Scientist: Our target is a bacterial toxin of the RelE/ParE family, the toxic half of a type II toxin-antitoxin system. The binder is an antibody Fv, a heavy-chain and a light-chain variable domain, each numbered sequentially from its first residue.
Target sequence: MKIIYKDTFVERFEKQLKYIAKNNPKSARKLKSELLQRIKSIPENPYLFRKSIYFENDSIRDLVHKGYTIVFRIHENQIELFGFIRFQEKPTD
Starting binder: VH: QVQLQQSGSELVRPGASVKLSCKASGYYFKAADMHWVKQRPGQGLEWIGTIDPMLGETYYDEKFKNKATLTVDTSSSTAFMQLSSLTSEDSAVYFCTRGEEPDYYSNEFEYWGQGTLVTVSA VL: QAVVTQESALTTSPGETVTLTCRSSTGAVGDGQYANWVQEKPDHFFTGLIGDTSNRFPGVPARFSGSLIGHKAALTITGAQTEDESVYFCALSSENYWVFGGGTKLTVL

Predicted starting complex, target first:
């Protein structure tokens, strides 16, 4: 399976990592490597990742790591990464 | 389909500077570290340094800290190495090589460019 | 400052198993140091074989394996072939820094 990095993912992913790197370059590099390694593992069994809490579509899945969520779509022979979200507490109201 | 295309050979004078390029294609350029490696004739390999194209972090072998400067142009997916104050000791073939995607620190040197010959004339 | 040491040359025959080793002057491989293996074929044709000591890169033939033997990294070729005649370099990491060994010339006769 081929991994497609959509602009909506790339822009947010890079922005967050650059923000962390301003004050902690080692932590930013470590997080980048961990997330990219998790992304590389998606094609092995993409349906083992949870159904996305953001979409009503069984082909959209969440990869959760250290308070970050990567939202991807399983599409034929491709994994499309299109969302990157820092964990936020859901409103109780 | 990963390709690293390096710039052509250079013939330069002692004391000058040269800037070598490495154009990448076929992968997410910013996701993998880019290394530069030196090979003198009949010698082994010397790691010069690494650049993280996403974050701009650089790491150099101590021997090259004042010799090499690594940069990237992410809009063109191109890595650069500038060599300064050239001497005959800098005559070598220089390679760019990328790490695996994702670039966990221990999975490096997977794909290599074809090399650029630099000759410093006496 | 680390020195990385490899055998300068080894000879094997087609079908034989051969093991190349890679040793650090500053400690045991696998104790904060990790190995990568690179093959050089004629005309400066380089390709990666093994990362993270034992991770075979995609497309690398299954006869190549990486491991630890004692304090050393090892590249084992199980059932060597004539096309495996090459120079093999190891590189050892410490944090974000790398040192290459001197390379092993493998002859397959």
């Amino acid at each position: 399976m081929k991994i497609i990095y959509k602009d909506t993912f790339v822009e947010r992913f890079e922005k967050q990592l650059k923000y962390i790197a301003k004050n902690n370059p080692k932590s930013a590099r470590k997080l980048k490597s961990e997330l990219l390694q998790r992304i590389k593992s998606i094609p092995e069994n993409p349906y083992l990742f949870r159904k996305s809490i953001y979409f009503e579509n069984d082909s959209i899945r969440d990869l959760v790591h250290k308070g970050y969520t990567i939202v991807f779509r399983i599409h034929e022979n491709q994994i499309e990464l299109f969302g990157f979200i820092r964990f936020q507490e859901k409103p109780t109201d | 389909q990963v390709q690293l295309q390096q710039s052509g050979s250079e013939l330069v004078r002692p004391g000058a500077s040269v800037k070598l390029s490495c154009k990448a294609s076929g992968y997410y350029f910013k996701a993998a570290d880019m290394h530069w490696v030196k090979q003198r004739p009949g010698q082994g390999l010397e790691w010069i340094g690494t650049i993280d194209p996403m974050l701009g972090e650089t790491y150099y072998d101590e021997k090259f800290k004042n010799k090499a400067t690594l940069t990237v142009d992410t809009s063109s997916s191109t890595a650069f190495m500038q060599l300064s104050s050239l001497t005959s000791e800098d005559s070598a073939v220089y390679f760019c090589t990328r790490g695996e995607e994702p670039d966990y620190y221990s999975n490096e040197f997977e794909y290599w460019g074809q090399g650029t010959l630099v000759t410093v004339s006496a | 400052q680390a020195v990385v040491t490899q055998e300068s040359a080894l000879t094997t025959s087609p079908g034989e198993t051969v093991t190349l080793t890679c040793r650090s002057s500053t400690g045991a491989v696998g104790d904060g140091q990790y190995a990568n293996w690179v093959q050089e074929k004629p005309d400066h044709f380089f390709t990666g074989l093994i990362g993270d000591t034992s991770n075979r890169f995609p497309g690398v033939p299954a006869r190549f394996s990486g491991s630890l033997i004692g304090h050393k990294a090892a590249l084992t070729i199980t059932g060597a072939q004539t096309e495996d005649e090459s120079v093999y370099f190891c590189a050892l990491s410490s944090e974000n820094y790398w040192v290459f060994g001197g390379g092993t010339k493998l002859t397959v006769l």
What does the site look like?

Colleague: It is mostly helical, running from target V10 to K40, with Y5 added from a strand. Target K18, K26, R29, K32 and K40 make it strongly basic, E14 is an acidic spot, and V10, F13, L17 and L36 offer greasy surface. The heavy chain makes most of the contacts. The poses and binding effects we discuss are all computed predictions; none has been measured.

Scientist: Start in CDR-H3, with heavy-chain Y105->F. Does this mutant outperform the starting design in binding the target?

Colleague: No, it is predicted to perform on par, so the start remains the incumbent. Heavy-chain Y105 only grazes target K30, and F105 has no lasting contact. The edit removes just a hydroxyl, which probably matters little where the side chain does so little.

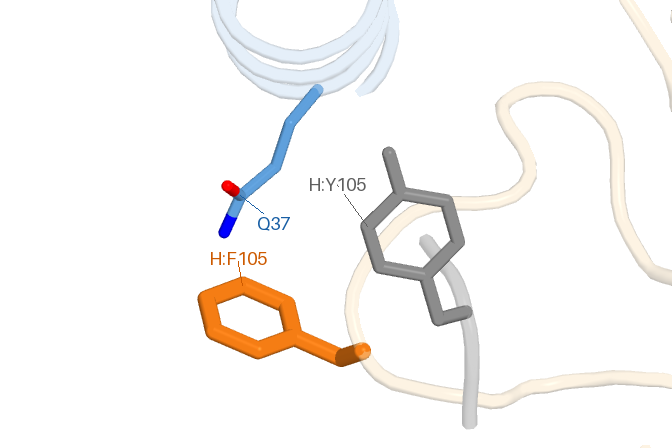
Close-up of heavy-chain Y105->F near target Q37, with the old side chain gray, the new one orange and the target blue, the old binder being laid onto the new pose. Here and below, any dashes link polar atoms that lie close in one sampled model; the text goes by what most predictions agree on, which may be fewer bonds.

Scientist: Next is heavy-chain Y59->E, in CDR-H2. Does it hurt or help?

Colleague: It hurts, by prediction, and the incumbent stays. Heavy-chain Y59 hydrogen-bonds to target R29 and lies against it. E59 keeps neither contact, and light-chain N96 loses its own hydrogen bond to R29. An acid beside an arginine sounds attractive, but here the charge apparently doesn't make up for the lost aromatic contact.

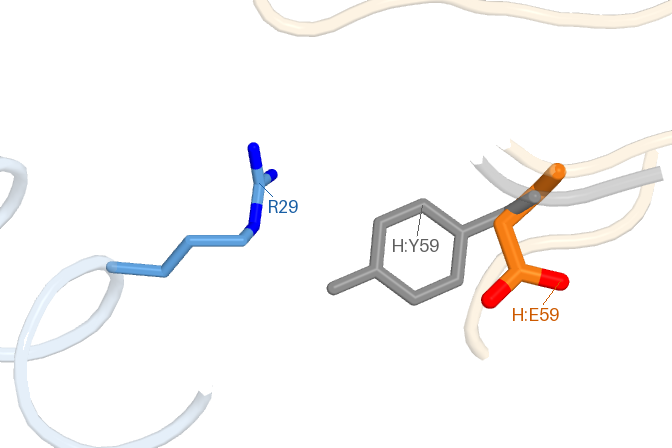
Close-up of heavy-chain Y59->E beside target R29.

Scientist: Now three edits together: heavy-chain D33->V in CDR-H1, with M54->Y and L55->M in CDR-H2. True or false: this changes binding very little?

Colleague: False; binding is predicted to deteriorate badly, and the incumbent stays. In the incumbent, D33 forms salt bridges with target R29 and K32, M54 covers F13, E14 and K32, and L55 sits against L17, K18, A28 and R29. The mutant's modelled pose is too uncertain to read new contacts from. Valine can't replace the aspartate's charge, which probably contributes, but the three edits can't be separated.

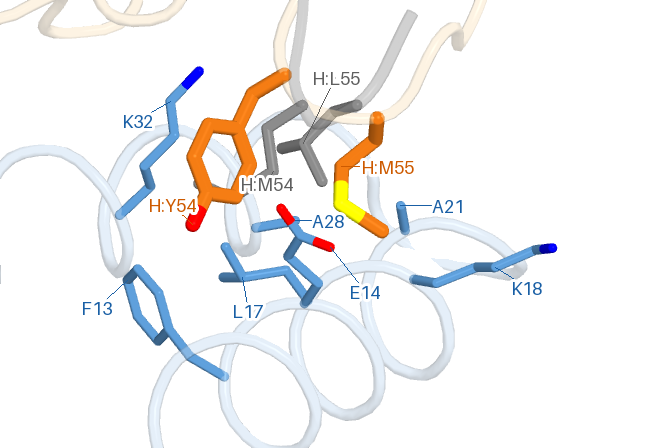
Close-up of heavy-chain M54->Y and L55->M around target F13, E14, L17, K18, A21, A28 and K32.

Scientist: Take heavy-chain E57->L in CDR-H2 with N107->S in CDR-H3. Does the pair outperform the incumbent?

Colleague: Yes, it is predicted to bind better, and both edits carry forward. Position 57 touches target P25 and R29 before and after, while position 107 has no steady contact either way. Leucine gives up a charge near R29 but offers a greasier surface to P25, which may suit it. The edits came as a pair, so that remains a guess.

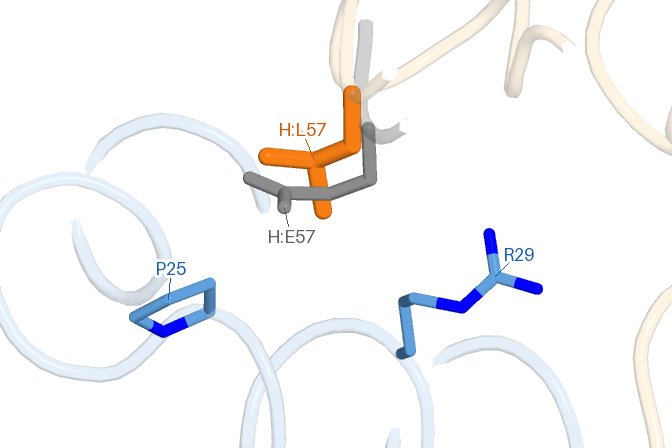
Close-up of heavy-chain E57->L with target P25 and R29.

Scientist: On that new incumbent, three CDR-H3 edits: heavy-chain E101->Y, D103->P and Y105->W. Do they hurt or help?

Colleague: They help, according to the predictions, and all three are kept. E101 merely brushes target Y5 and K40, whereas Y101 hydrogen-bonds to Y5. The backbone at 103 already bonds to S33; with proline it also reaches Q37, and the side chain rests on S33 and L36. W105 finds K30, where Y105 had nothing steady. In exchange, heavy-chain E100 loses its salt bridge to K40. The gain probably reflects broader contact along the loop, with no single edit identifiable as its source.

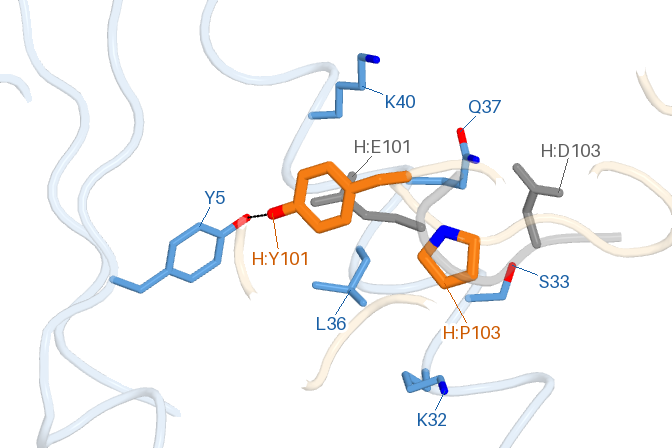
Close-up of heavy-chain E101->Y and D103->P with target Y5, K32, S33, L36, Q37 and K40.

Scientist: Next mutant: heavy-chain Y28->F in CDR-H1, heavy-chain Y101->L in CDR-H3 and light-chain W98->Y in CDR-L3. True or false: binding hardly changes?

Colleague: False; binding is predicted to improve, and this set becomes the incumbent. Heavy-chain Y28 touches target Y5 and L36 and hydrogen-bonds to E14; F28 gives up that bond and settles against Y5 and V10. L101 loses the bond to Y5 and only skims K40. Light-chain 98 has no steady contact with either residue. Phenylalanine's nonpolar ring suits V10, but with several hydrogen bonds gone, the contacts don't really explain the gain.

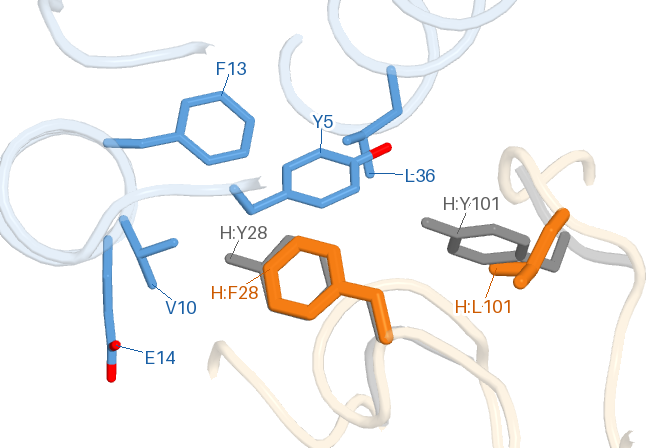
Close-up of heavy-chain Y28->F and Y101->L with target Y5, V10, F13, E14 and L36.

Scientist: Then heavy-chain L55->F in CDR-H2, with E100->H and P103->S in CDR-H3. Does this one outperform the incumbent?

Colleague: No, it is predicted to underperform, and none of it is kept. F55 holds all of L55's contacts, target L17, K18, A28 and R29, and adds A21 and K32. Positions 100 and 103 stay at the margins, near K40 and S33 respectively. The contact list grows while predicted binding falls, so the contacts don't explain this result.

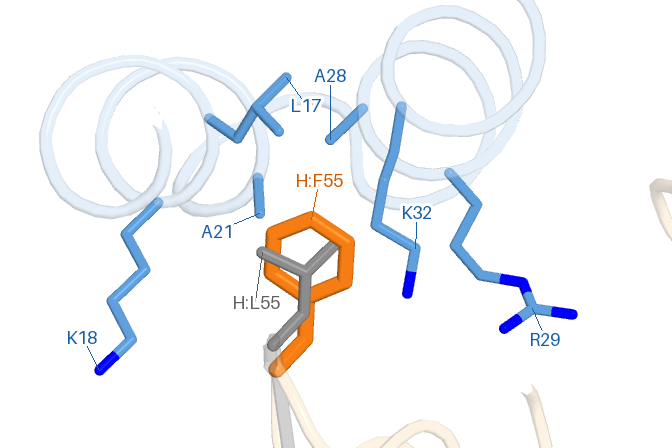
Close-up of heavy-chain L55->F with target L17, K18, A21, A28, R29 and K32.

Scientist: Try heavy-chain D33->F in CDR-H1, heavy-chain L57->V in CDR-H2 and light-chain E95->F in CDR-L3. Hurts or helps?

Colleague: It hurts, with a large predicted loss, so the incumbent holds. There, heavy-chain D33 pairs with target R29, light-chain E95 pairs with K26, and heavy-chain L57 lies on P25 and R29. The mutant gives no pose reliable enough to compare. Two acids facing basic residues disappear at once, which is a likely part of the damage, though the share of each edit is unknown.

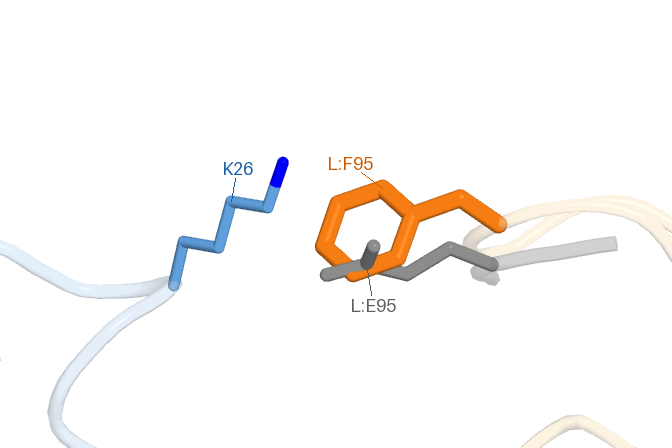
Close-up of light-chain E95->F near target K26, with the mutant laid onto the earlier design's pose.

Scientist: Now heavy-chain F28->Y, restoring the original CDR-H1 residue, with P103->D, restoring the original CDR-H3 one. True or false: little changes?

Colleague: False; binding is predicted to deteriorate, so F28 and P103 stay. Y28 keeps F28's contacts with target Y5 and V10 and regains the hydrogen bond to E14. D103, like P103, only grazes S33. Heavy-chain K30 loses a backbone hydrogen bond to K32, while Y104 gains contacts with R29. On balance the contacts don't account for the loss, and the two edits aren't separated.

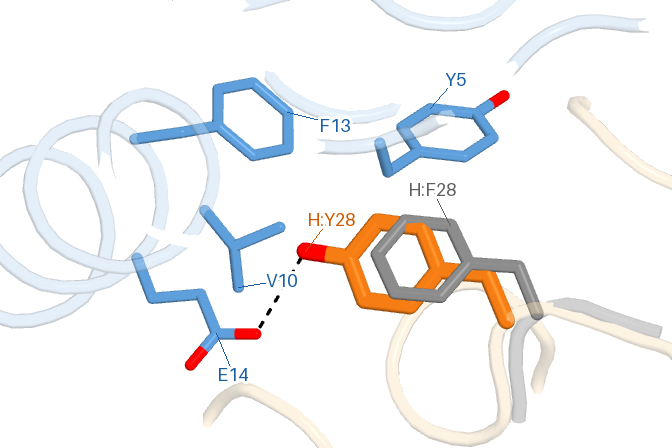
Close-up of heavy-chain F28->Y with target Y5, V10, F13 and E14.

Scientist: A single edit in CDR-H3: heavy-chain L101->H. Does it outperform the incumbent?

Colleague: No, the two are predicted to be on par, and L101 stays. L101 makes slight contact with target K40, while H101 lies against L36 instead. One modest contact seems to replace another, so this position appears tolerant of the swap.

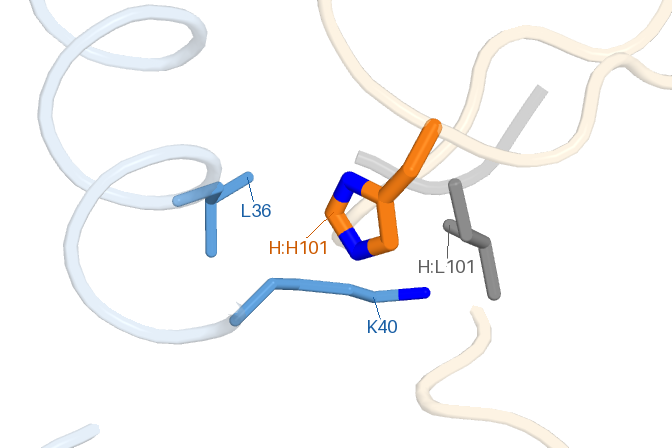
Close-up of heavy-chain L101->H with target L36 and K40.

Scientist: Another single edit, in CDR-H1: heavy-chain A32->F. Does it hurt or help?

Colleague: It helps, by prediction, and F32 joins the incumbent. Neither A32 nor F32 has a steady contact with the target. The changes appear in CDR-H3: L101 now touches target R29 and its backbone hydrogen-bonds to S33, while S106 hydrogen-bonds to K40. The larger aromatic side chain may act indirectly, through its neighbours in the binder, but that is an inference.

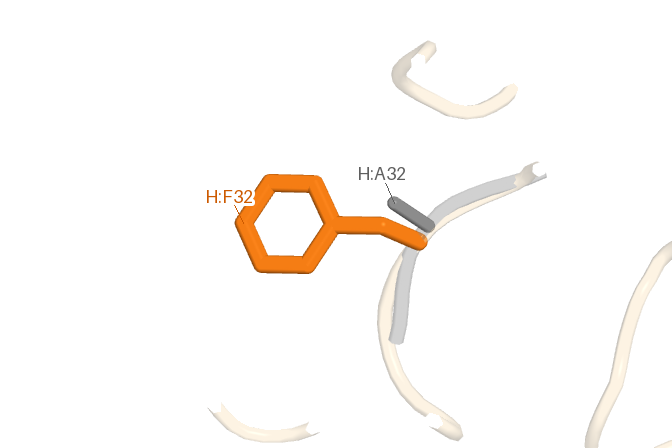
Close-up of heavy-chain A32->F, with no target residue close enough to be drawn.

Scientist: On that basis, heavy-chain D52->Y and L55->I in CDR-H2, with Y104->Q in CDR-H3. True or false: binding barely moves?

Colleague: False; it is predicted to fall steeply, and the incumbent stands. D52 forms salt bridges with target R29 and K32, L55 covers L17, K18, A28 and R29, and Y104 rests on S33 and Q37. The mutant's pose can't be trusted in detail. Replacing D52 removes a negative charge from between two basic residues, a plausible contributor, but the three edits remain tangled.

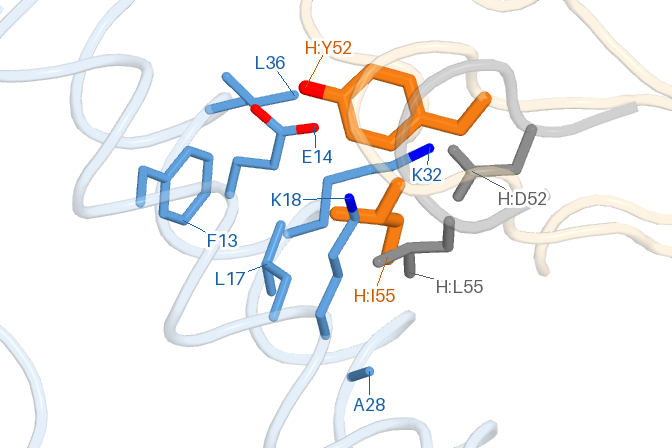
Close-up of heavy-chain D52->Y and L55->I with target F13, E14, L17, K18, A28, K32 and L36.

Scientist: Heavy-chain M54->W alone, in CDR-H2. Does it outperform the incumbent?

Colleague: No, it is predicted to underperform, so M54 stays. M54 sits on target F13, E14 and K32. W54 keeps those, adds V10 and L36, and hydrogen-bonds to E14. Meanwhile heavy-chain K30 no longer lies against E14, and L101 loses its backbone hydrogen bond to S33. The bulk of tryptophan probably disturbs its neighbours more than its own contacts repay.

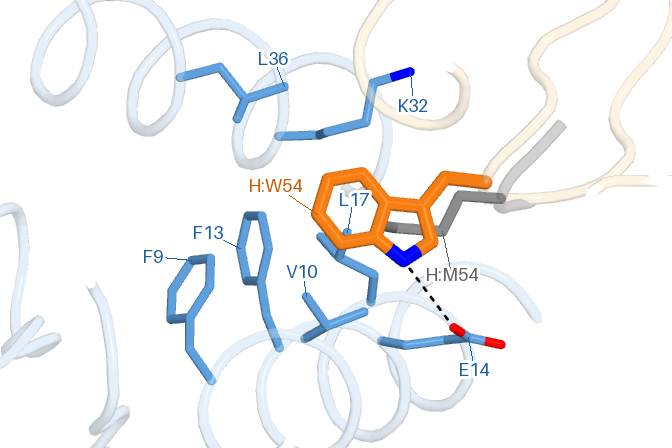
Close-up of heavy-chain M54->W with target F9, V10, F13, E14, L17, K32 and L36.

Scientist: Three more: heavy-chain A31->L in CDR-H1, with E100->Y and S106->T in CDR-H3. Hurts or helps?

Colleague: It hurts, with a large predicted drop, and nothing carries over. L31 keeps A31's contact with target L36 and adds Y5 and F13. But Y100 can't form the salt bridge E100 makes with K40, T106 loses S106's hydrogen bond to K40, and L101 loses its hold on R29 and S33. Weaker anchoring at K40 is a likely factor, though the edits aren't tested apart.

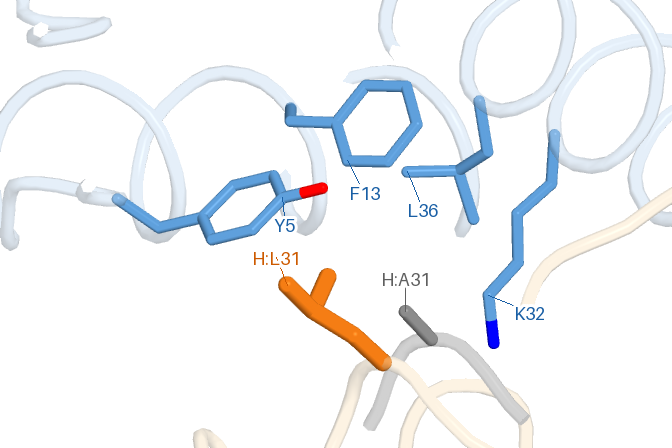
Close-up of heavy-chain A31->L with target Y5, F13, K32 and L36.

Scientist: Heavy-chain Y59->F in CDR-H2, with L101->F and S106->T in CDR-H3. True or false: little difference?

Colleague: False; binding is predicted to deteriorate, and the incumbent is unchanged. F59 still lies on target R29 but, without the hydroxyl, loses the hydrogen bond. F101 trades R29, K32 and S33 for K40, and T106 again lacks the bond to K40. Lost polar contacts probably matter here, without showing which edit costs most.

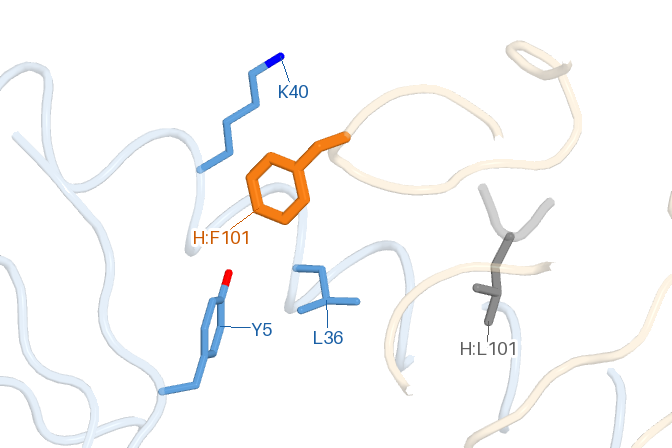
Close-up of heavy-chain L101->F with target Y5, L36 and K40, the old binder being laid onto the new pose.

Scientist: Heavy-chain Y59->H in CDR-H2 with P102->K in CDR-H3. Does the pair outperform the incumbent?

Colleague: No, it is predicted to underperform, and neither edit is kept. H59 loses both the hydrogen bond to target R29 and the contact with it. K102 keeps P102's backbone hydrogen bond to S33, but Y104 lets go of S33 and Q37. Adding a positive charge to a basic site may also count against it, though the pair can't be split.

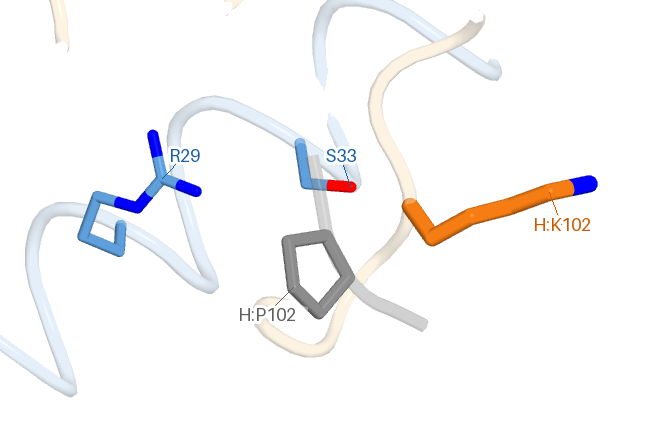
Close-up of heavy-chain P102->K with target R29 and S33.

Scientist: So which design comes out best overall?

Colleague: The one that took in heavy-chain A32->F. Relative to the start it carries heavy-chain Y28->F, A32->F, E57->L, E101->L, D103->P, Y105->W and N107->S, plus light-chain W98->Y. It is predicted to bind far better than the start, with a confident modelled interface.
Final binder: VH: QVQLQQSGSELVRPGASVKLSCKASGYFFKAFDMHWVKQRPGQGLEWIGTIDPMLGLTYYDEKFKNKATLTVDTSSSTAFMQLSSLTSEDSAVYFCTRGELPPYWSSEFEYWGQGTLVTVSA VL: QAVVTQESALTTSPGETVTLTCRSSTGAVGDGQYANWVQEKPDHFFTGLIGDTSNRFPGVPARFSGSLIGHKAALTITGAQTEDESVYFCALSSENYYVFGGGTKLTVL

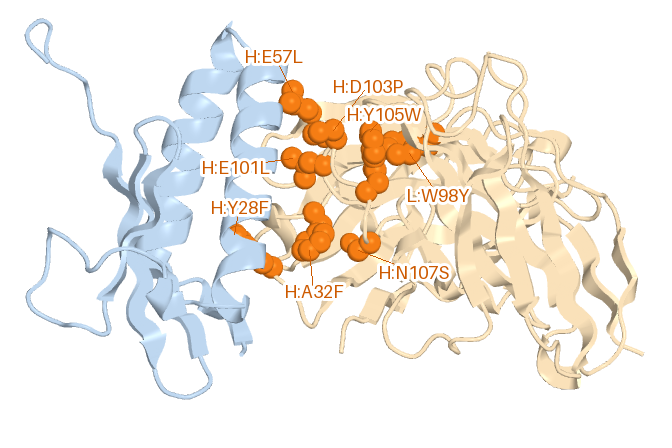
The whole final complex, with the target pale blue, the binder pale orange, and the side chains that differ from the start shown as orange spheres.

Scientist: What does this target want from a binder?

Colleague: First, the predictions favor acids facing its basic patch. Heavy-chain D33 and D52 pair with target R29 and K32, and E100 pairs with K40. Every mutant that replaces one of them is predicted to do worse, always alongside other edits. Light-chain E95, near K26, fits the same pattern on thinner evidence.

Scientist: And the uncharged positions?

Colleague: Heavy-chain Y59 should stay tyrosine: glutamate alone is predicted to hurt, and phenylalanine and histidine both appear in losing sets. M54 and L55 favor medium-sized, greasy side chains over F13, L17 and A28. Tryptophan at 54 is predicted to hurt by itself, while the alternatives at 55 were only tried in groups. Leucine at 57 and phenylalanine at 28 look favorable, also from grouped edits. F32 helps on its own without touching the target.

Scientist: What about CDR-H3, and what should be avoided?

Colleague: Position 101 accepts leucine or histidine about equally. P103 and W105 arrived in a winning set, and S106 is best left alone, since both sets with threonine there lose. Avoid stripping acids from the basic patch, adding positive charge to it, or enlarging a side chain just to collect contacts: W54 and F55 both touch more of the target, yet their mutants are predicted to bind worse.